Researcher: The target is an AraC effector-binding domain-containing protein from Gammaproteobacteria. Its site mixes aromatic and aliphatic side chains with amides and charges, so a binder must cover greasy surface without stranding polar groups away from water.

The target sequence is: MEVVEVKGFEIQGLILRTRNEIEMNPETANIPKHVEYVDSNLVIDYQSGARAYSVYCNYESDVNGYFDVLMGSNEVSSSNIELSSVSVVSGSYLKFESEGEFPTAVIAAWQSVWSYFGSPNCAHERAYTTDFEQYDSATKVSVYIALK

The starting nanobody is: EVQLLESGGGEVQPGGSLRLSCAASGFTFKDYLMSWYRQAPGKQREWVSTIPPEGGTFYAESVKGRFTISRDNAKNTLYLQMSSLRAEDTAVYYCAAAQGAGGSGFYYYNEDNAYWGQGTLVTVKP

Here is the predicted structure of the unmutated complex.
Amino acid sequence: MEVVEVKGFEIQGLILRTRNEIEMNPETANIPKHVEYVDSNLVIDYQSGARAYSVYCNYESDVNGYFDVLMGSNEVSSSNIELSSVSVVSGSYLKFESEGEFPTAVIAAWQSVWSYFGSPNCAHERAYTTDFEQYDSATKVSVYIALK
Amino acid sequence: EVQLLESGGGEVQPGGSLRLSCAASGFTFKDYLMSWYRQAPGKQREWVSTIPPEGGTFYAESVKGRFTISRDNAKNTLYLQMSSLRAEDTAVYYCAAAQGAGGSGFYYYNEDNAYWGQGTLVTVKP
């Protein structure tokens, strides 16, 4: 992991408002269904250099409150439905990289996030502005966590 | 070798209490989402409770206020304190572990838990 400076940018996609209490119950979890919904309604032209993103934003409080997740791209080729837009906030982020088969690699990146921020030795504090997953390739993902 | 070994099941009267334990080995316990599930005879297995590495505790509506999930990371042990037990709580209770993300990333926890115990039977007498 490393601290990086991120210049803000826009992501278009489909948005879901949820919270961890909803997501940790498999009978009420919405995020897996939202992934299918996005896959069915957006086309991303990876050959143009576009990347897939998931952006977590509009936090009510912290990990225990409601938040939005927008799944989309920095450049969407086409869409069956109207898209939402979100701005990734400029600032300092802690970057967690993972490589391997998805979703295992994505899960591993988030486990590193939890392990670090759950540690009593953690030197950073989350800002809860915007956090995001950047899909660097078919086998590499970077999770960026906004810092205060 | 991963092992999840449940204990503490048994027979109890309605309104009674039991404490279930799940001893874990073979993985980094503190980094896993730990859950309890249950399966009543003739029914599908249902989620009961989850405790992530961070971020609090989570419960099915049917058990809120009656069950308490906890973990002891030093002992690699998951617990379920059950109180005010009812006949509908009769089931085999399973300990489960998953490598899932917590916080805003919990959605990449796939629907299948990575590891399952063999279960412990709880019978609440009619």
């Amino acid at each position: 992991m490393e601290v990086v400076e991120v210049k803000g940018f826009e992501i278009q996609g489909l948005i879901l408002r949820t919270r961890n209490e909803i997501e940790m119950n498999p009978e009420t979890a919405n995020i897996p269904k939202h992934v299918e919904y996005v896959d069915s309604n957006l086309v991303i032209d990876y050959q143009s250099g576009a990347r897939a993103y998931s952006v977590y934003c509009n936090y009510e409080s912290d990990v225990n409150g409601y938040f939005d997740v927008l799944m989309g791209s920095n450049e969407v080729s086409s869409s069956n439905i109207e898209l939402s837009s979100v701005s990734v906030v400029s600032g300092s982020y802690l970057k967690f990289e993972s490589e391997g088969e998805f979703p295992t690699a994505v899960i591993a990146a988030w486990q590193s996030v939890w392990s670090y921020f759950g540690s009593p030795n953690c030197a950073h504090e989350r800002a809860y502005t915007t956090d995001f997953e950047q899909y660097d390739s078919a086998t590499k993902v970077s999770v960026y966590i906004a810092l205060k | 070798e991963v092992q999840l070994l449940e204990s503490g099941g048994g027979e109890v009267q309605p309104g009674g209490s039991l404490r279930l334990s799940c001893a874990a080995s073979g993985f980094t316990f503190k980094d896993y989402l730990m859950s309890w599930y249950r399966q009543a005879p003739g029914k599908q297995r249902e989620w009961v409770s989850t405790i992530p590495p961070e971020g609090g505790t989570f419960y099915a509506e049917s058990v809120k206020g009656r069950f308490t999930i906890s973990r002891d990371n030093a002992k690699n042990t998951l617990y379920l304190q059950m109180s005010s037990l009812r006949a509908e709580d009769t089931a085999v209770y399973y300990c489960a572990a998953a490598q899932g993300a917590g916080g805003s990333g919990f959605y990449y926890y796939n629907e299948d838990n990575a590891y399952w115990g063999q279960g412990t039977l709880v019978t609440v007498k009619p």

Modeller: Every structure and effect on binding here is a prediction, presumably a reasonable guess, but not a measurement. Numbering runs sequentially along each chain. Each step mutates the best design so far, the reference, and is compared with it.

Researcher: What does F58Y/G103P do?

Modeller: F58 in CDR2 lies against target N20, E21 and M24, while the backbone of G103 in CDR3 hydrogen-bonds to N20. The pair ranks better and becomes the reference. Y58 keeps the same neighbours, and P103 meets target Y56, V63 and W110, although binder S104 loses its contacts with target Y56 and Y59. Proline may stiffen the loop and fill a hydrophobic hollow, but neither mutation can be credited alone.

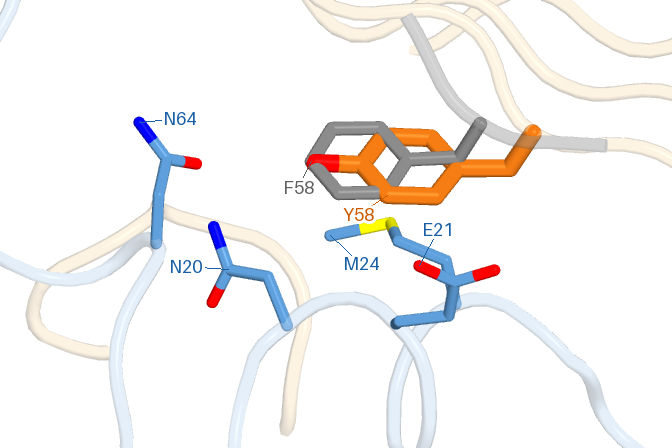
F58Y beside target N20, E21, M24 and N64, with the old side chain gray, the new one orange and target residues blue. Each close-up shows one of several predicted models, with close polar atoms joined by dashes; the text counts only contacts that most of the models share.

Researcher: And Y58K/G105N?

Modeller: Y58 covers target N20, E21 and M24, and G105 in CDR3 grazes target W114. This scores far below the reference, with no reliable placement of the binder. Losing the ring over M24 could be responsible, as could losing glycine's flexibility.

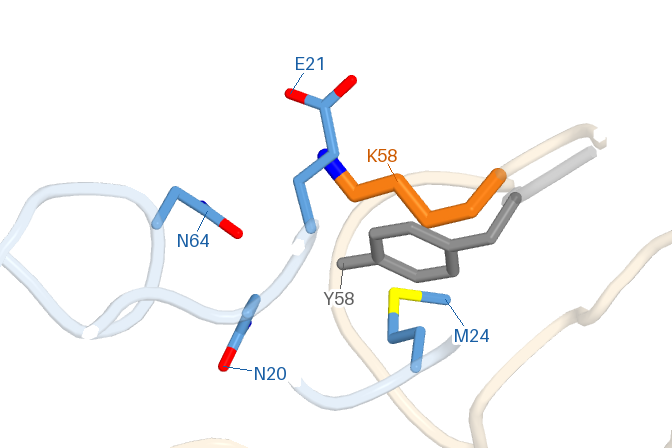
Y58K with target N20, E21, M24 and N64.

Researcher: What about G102Y/Y108N in CDR3?

Modeller: G102 lightly touches target Y56, W110, W114 and E133, and Y108 just reaches target V35. The design ranks far worse. No dependable complex emerges, so crowding at position 102 or a gap at 108 is only a guess.

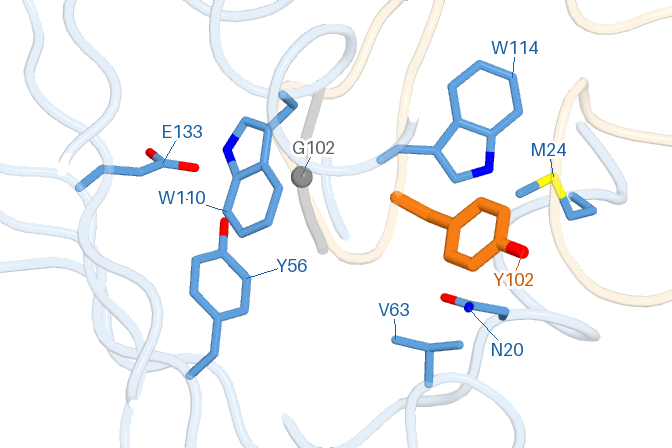
G102Y among target Y56, W110, W114 and E133.

Researcher: How does E54Y/G102F fare?

Modeller: E54 in CDR2 rests on target W114, which G102 also skims. It ranks worse. Both new rings meet W114, Y54 adds target S115, and the binder shifts, taking its P53 off W114. The added bulk may displace existing packing.

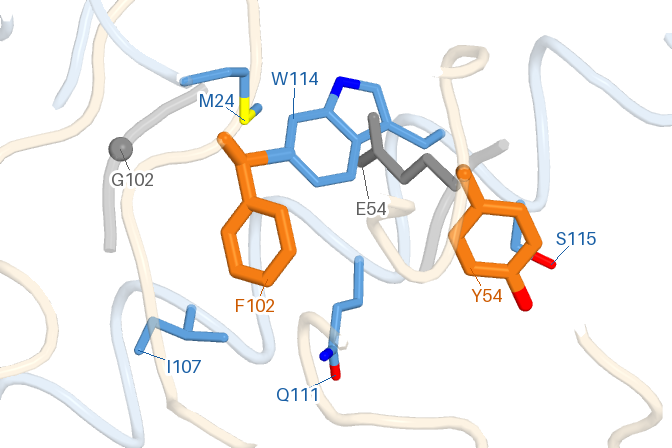
E54Y/G102F near target Q111, W114 and S115, with the old binder overlaid on the new pose.

Researcher: And Q99L?

Modeller: Q99 in CDR3 sits against target I107 and hydrogen-bonds to target Q111. The mutation is predicted to be harmful. Leucine touches both residues but cannot make that hydrogen bond, which probably explains the cost.

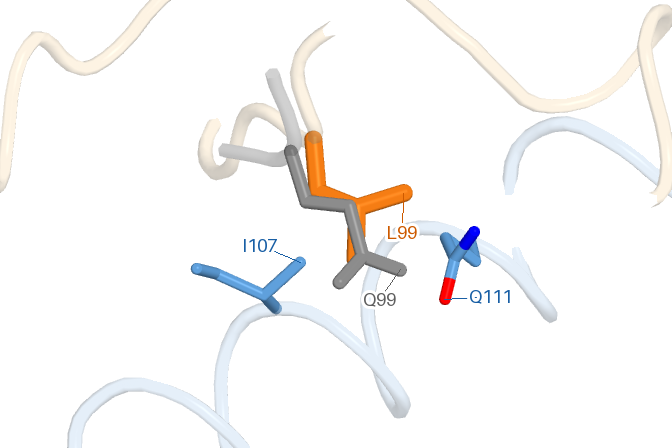
Q99L beside target I107 and Q111.

Researcher: What happens with T50M/Y108F?

Modeller: T50 in CDR2 has marginal contact with target M24, as Y108 has with target V35. The result ranks far worse, and its binding geometry is uncertain. Methionine may be too long, or the tyrosine hydroxyl may matter, but those faint contacts don't settle it.

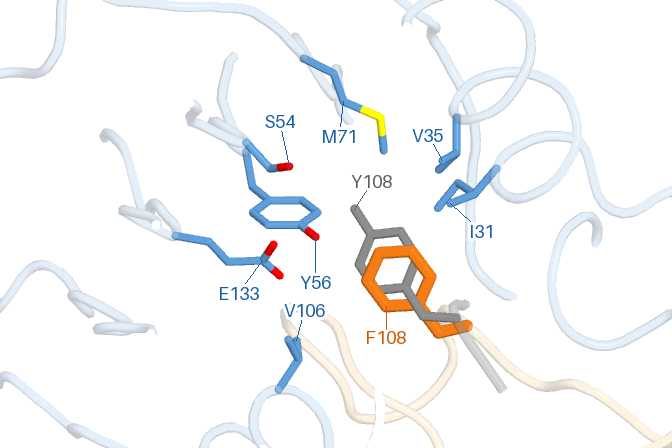
Y108F among target I31, V35, S54, M71 and E133.

Researcher: What of P53Y/F106W?

Modeller: P53 in CDR2 leans on target W114, and F106 in CDR3 on target M24. The pair is predicted to be harmless, with no real gain, so the reference stays. Y53 retains W114, while W106 meets target E23 and I31 and hydrogen-bonds to the E23 backbone. It looks like an even trade of contacts.

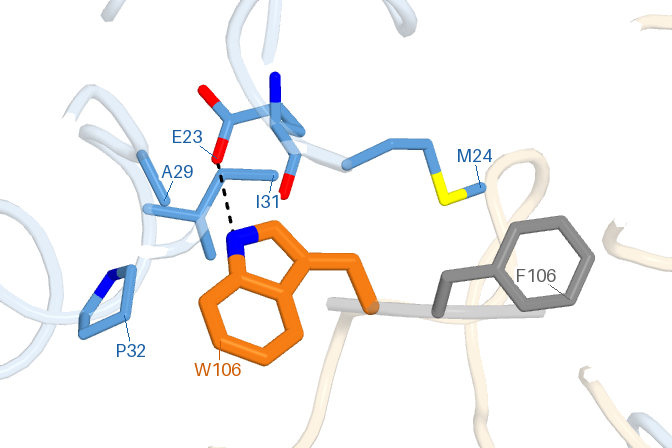
F106W near target E23, M24 and I31.

Researcher: And G100F/E111W in CDR3?

Modeller: G100 brushes target I107 and W114, while binder E111 has no consistent partner. This scores below the reference. F100 lies against W114, W111 still finds nothing steady, and binder P103 loses target V63. The ring at 100 may nudge the loop out of place.

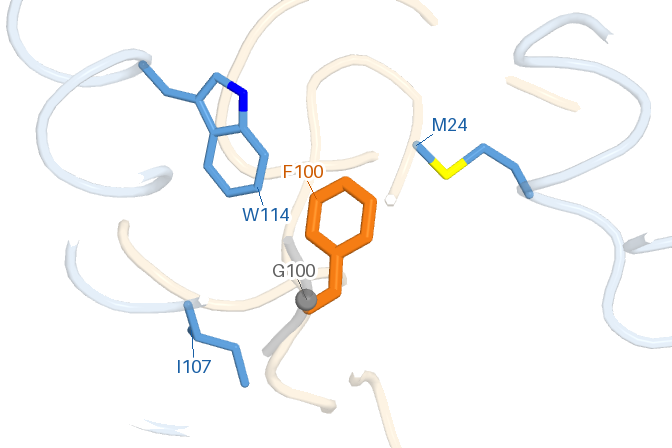
G100F with target M24, I107 and W114.

Researcher: What does D31L do in CDR1?

Modeller: D31 only skims target Q111 and W114. The mutation is predicted to be helpful and joins the reference. L31 settles against both, binder G56 gains a backbone hydrogen bond to target N64, and binder Y107 reaches target V35 and M71. Leucine likely suits the tryptophan's surface better than a carboxylate, which is costly to strip of water.

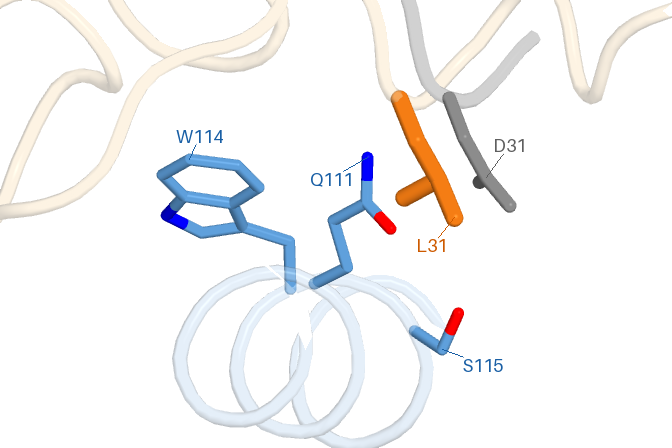
D31L beside target Q111, W114 and S115.

Researcher: And G55N in CDR2?

Modeller: G55 sits at the fringe of target V63 and N64. The design ranks about level and is not kept. N55 merely grazes N64, while the binder loses G56's hydrogen bond and L31's packing on target W114. The contacts don't explain why this costs so little.

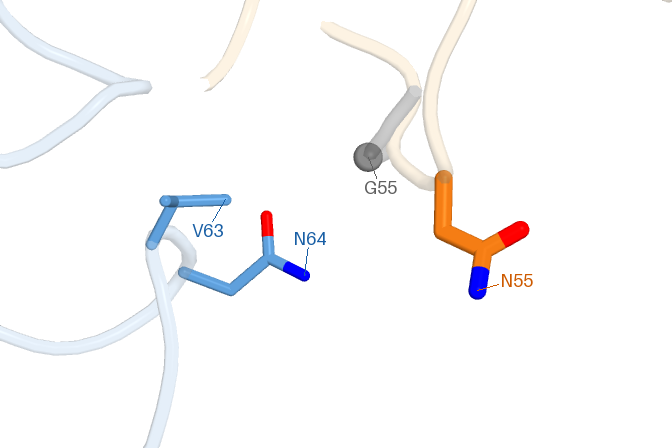
G55N near target V63 and N64.

Researcher: How about L31T/P103F?

Modeller: L31 covers target Q111 and W114. Binder P103 nestles against target Y56, V63 and W110, with a backbone hydrogen bond to W114. The step ranks far worse. T31 hardly reaches Q111, F103 lies against target V63 and F67 instead, and binder A101 loses target V106 and I107. Threonine may be too short, phenylalanine too bulky, or both.

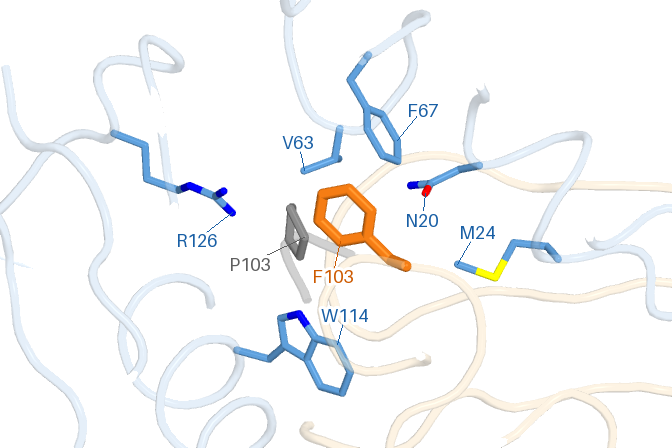
P103F near target V63, F67 and W114, with the old binder overlaid on the new pose.

Researcher: What comes of G56I/G105Y?

Modeller: G56 makes that backbone bond to target N64, and G105 brushes target W114. The pair scores about the same, leaving the reference unchanged. I56 loses the bond, and Y105 covers target M24 and W114 as binder L31 and P53 come off W114. Gains and losses plausibly cancel.

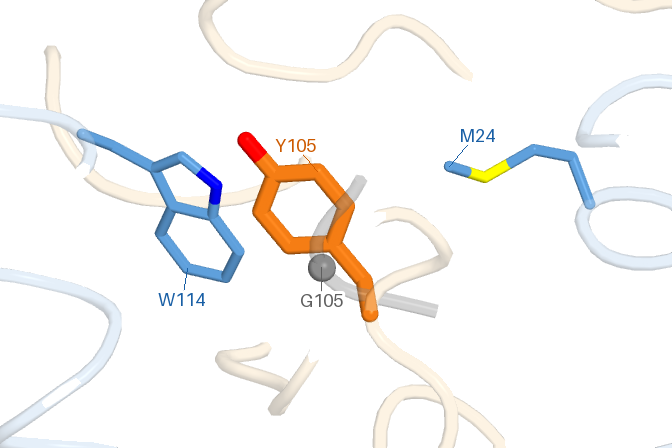
G105Y with target M24 and W114.

Researcher: And G100A/S104F?

Modeller: G100 lightly touches target I107 and W114, and S104, also in CDR3, hydrogen-bonds to target N20. This scores far above the reference and replaces it. A100 remains peripheral, whereas F104 fits against target N20, Y59, D62, V63 and F67. The binder shifts, losing some contacts but gaining hydrogen bonds from T50 to the target's M24 backbone and from the G102 backbone to target W114. Filling a partly aromatic pocket is the likely benefit, though alanine may also steady the loop.

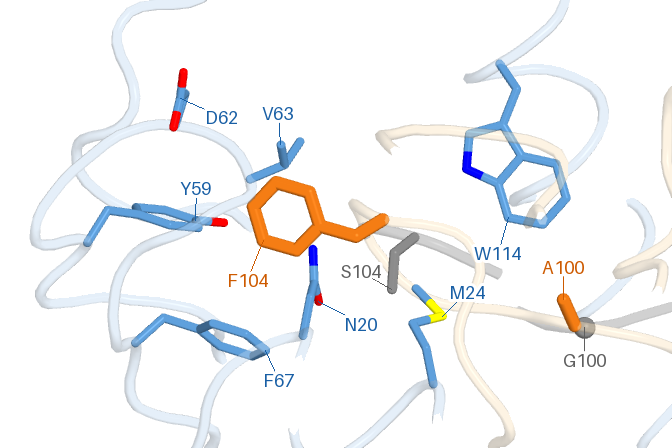
G100A/S104F among target N20, Y59, D62, V63, F67 and W114.

Researcher: What about G55L/F104E?

Modeller: G55 just reaches target V63, and F104 occupies that pocket. The pair is predicted to be very harmful. L55 finds no steady partner, and E104 keeps target N20, V63 and F67 but loses Y59 and D62. A carboxylate probably fits poorly among nonpolar groups and near acidic D62.

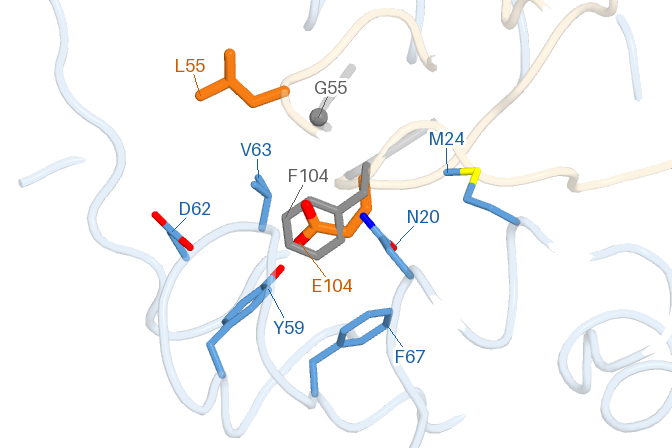
G55L/F104E with target N20, Y59, D62, V63 and F67.

Researcher: How does binder P103Y fare?

Modeller: The proline now rests on target Y56 and W110. Replacing it ranks far worse. Y103 touches target Y56 and V63 but not W110, and the binder shifts, losing the T50 and G102 hydrogen bonds. Consistent with the phenylalanine variant, this suggests that a large aromatic cannot stand in for proline's compact, constrained ring.

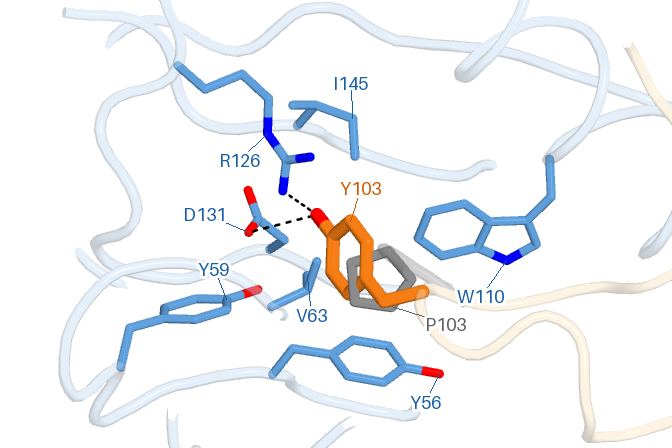
P103Y among target Y56, Y59, V63 and W110.

Researcher: And G102E/Y107W?

Modeller: The G102 backbone bonds to target W114, and Y107 in CDR3 lies over target M24 and P26. This scores far below the reference. E102 contacts target W110 and hydrogen-bonds to W114, W107 keeps only M24, and the binder moves, losing the T50 bond. Position 102 may lack room for a side chain, although every replacement there comes with a second mutation.

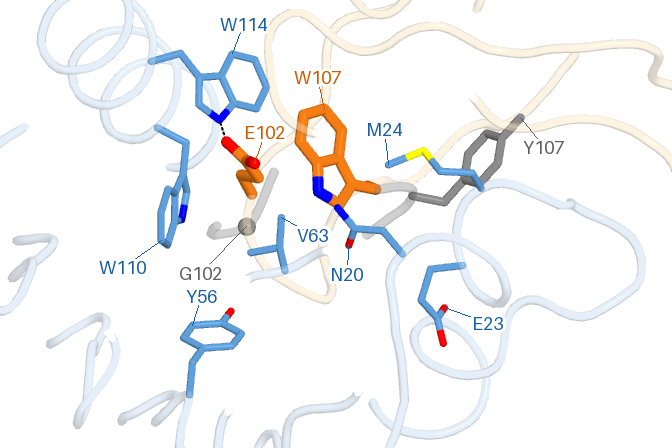
G102E/Y107W near target M24, W110 and W114.

Researcher: Which design is best overall?

Modeller: The one carrying D31L/F58Y/G100A/G103P/S104F. It ranks far better than the start, and its interface is predicted with confidence.

Its sequence is: EVQLLESGGGEVQPGGSLRLSCAASGFTFKLYLMSWYRQAPGKQREWVSTIPPEGGTYYAESVKGRFTISRDNAKNTLYLQMSSLRAEDTAVYYCAAAQAAGPFGFYYYNEDNAYWGQGTLVTVKP

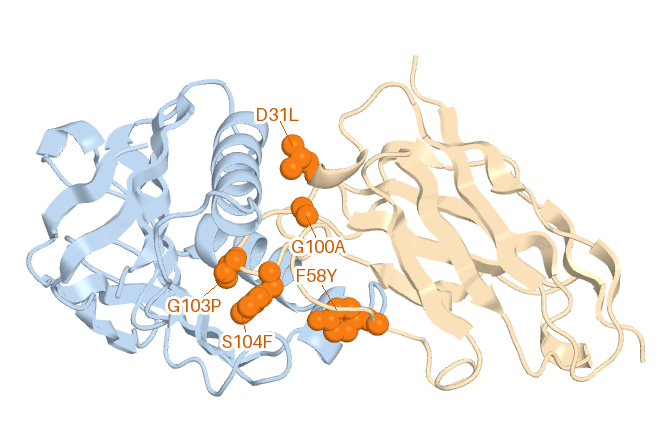
The whole final complex, with the target pale blue, the binder pale orange and side chains that differ from the start as orange spheres.

Researcher: So what does this target want from a binder?

Modeller: The predictions favor a CDR3 with small residues at 100 to 102, proline at 103 against target Y56 and W110, and phenylalanine at 104 beside target Y59, V63 and F67. They also favor leucine at 31 near target Q111, and an aromatic at 58 over target N20, E21 and M24. Polar groups appear to count too: glutamine is preferred to leucine at 99, and in the final model binder Y108 hydrogen-bonds to target S54 and E133, while binder K64 and E111 form salt bridges with target E21 and K33.

They disfavor large side chains at binder positions 100, 102 and 103, charge at 58 or 104, and replacing Y108. Single mutations support the preferences at 31, 99 and 103, while the others rest on paired mutations and are less certain.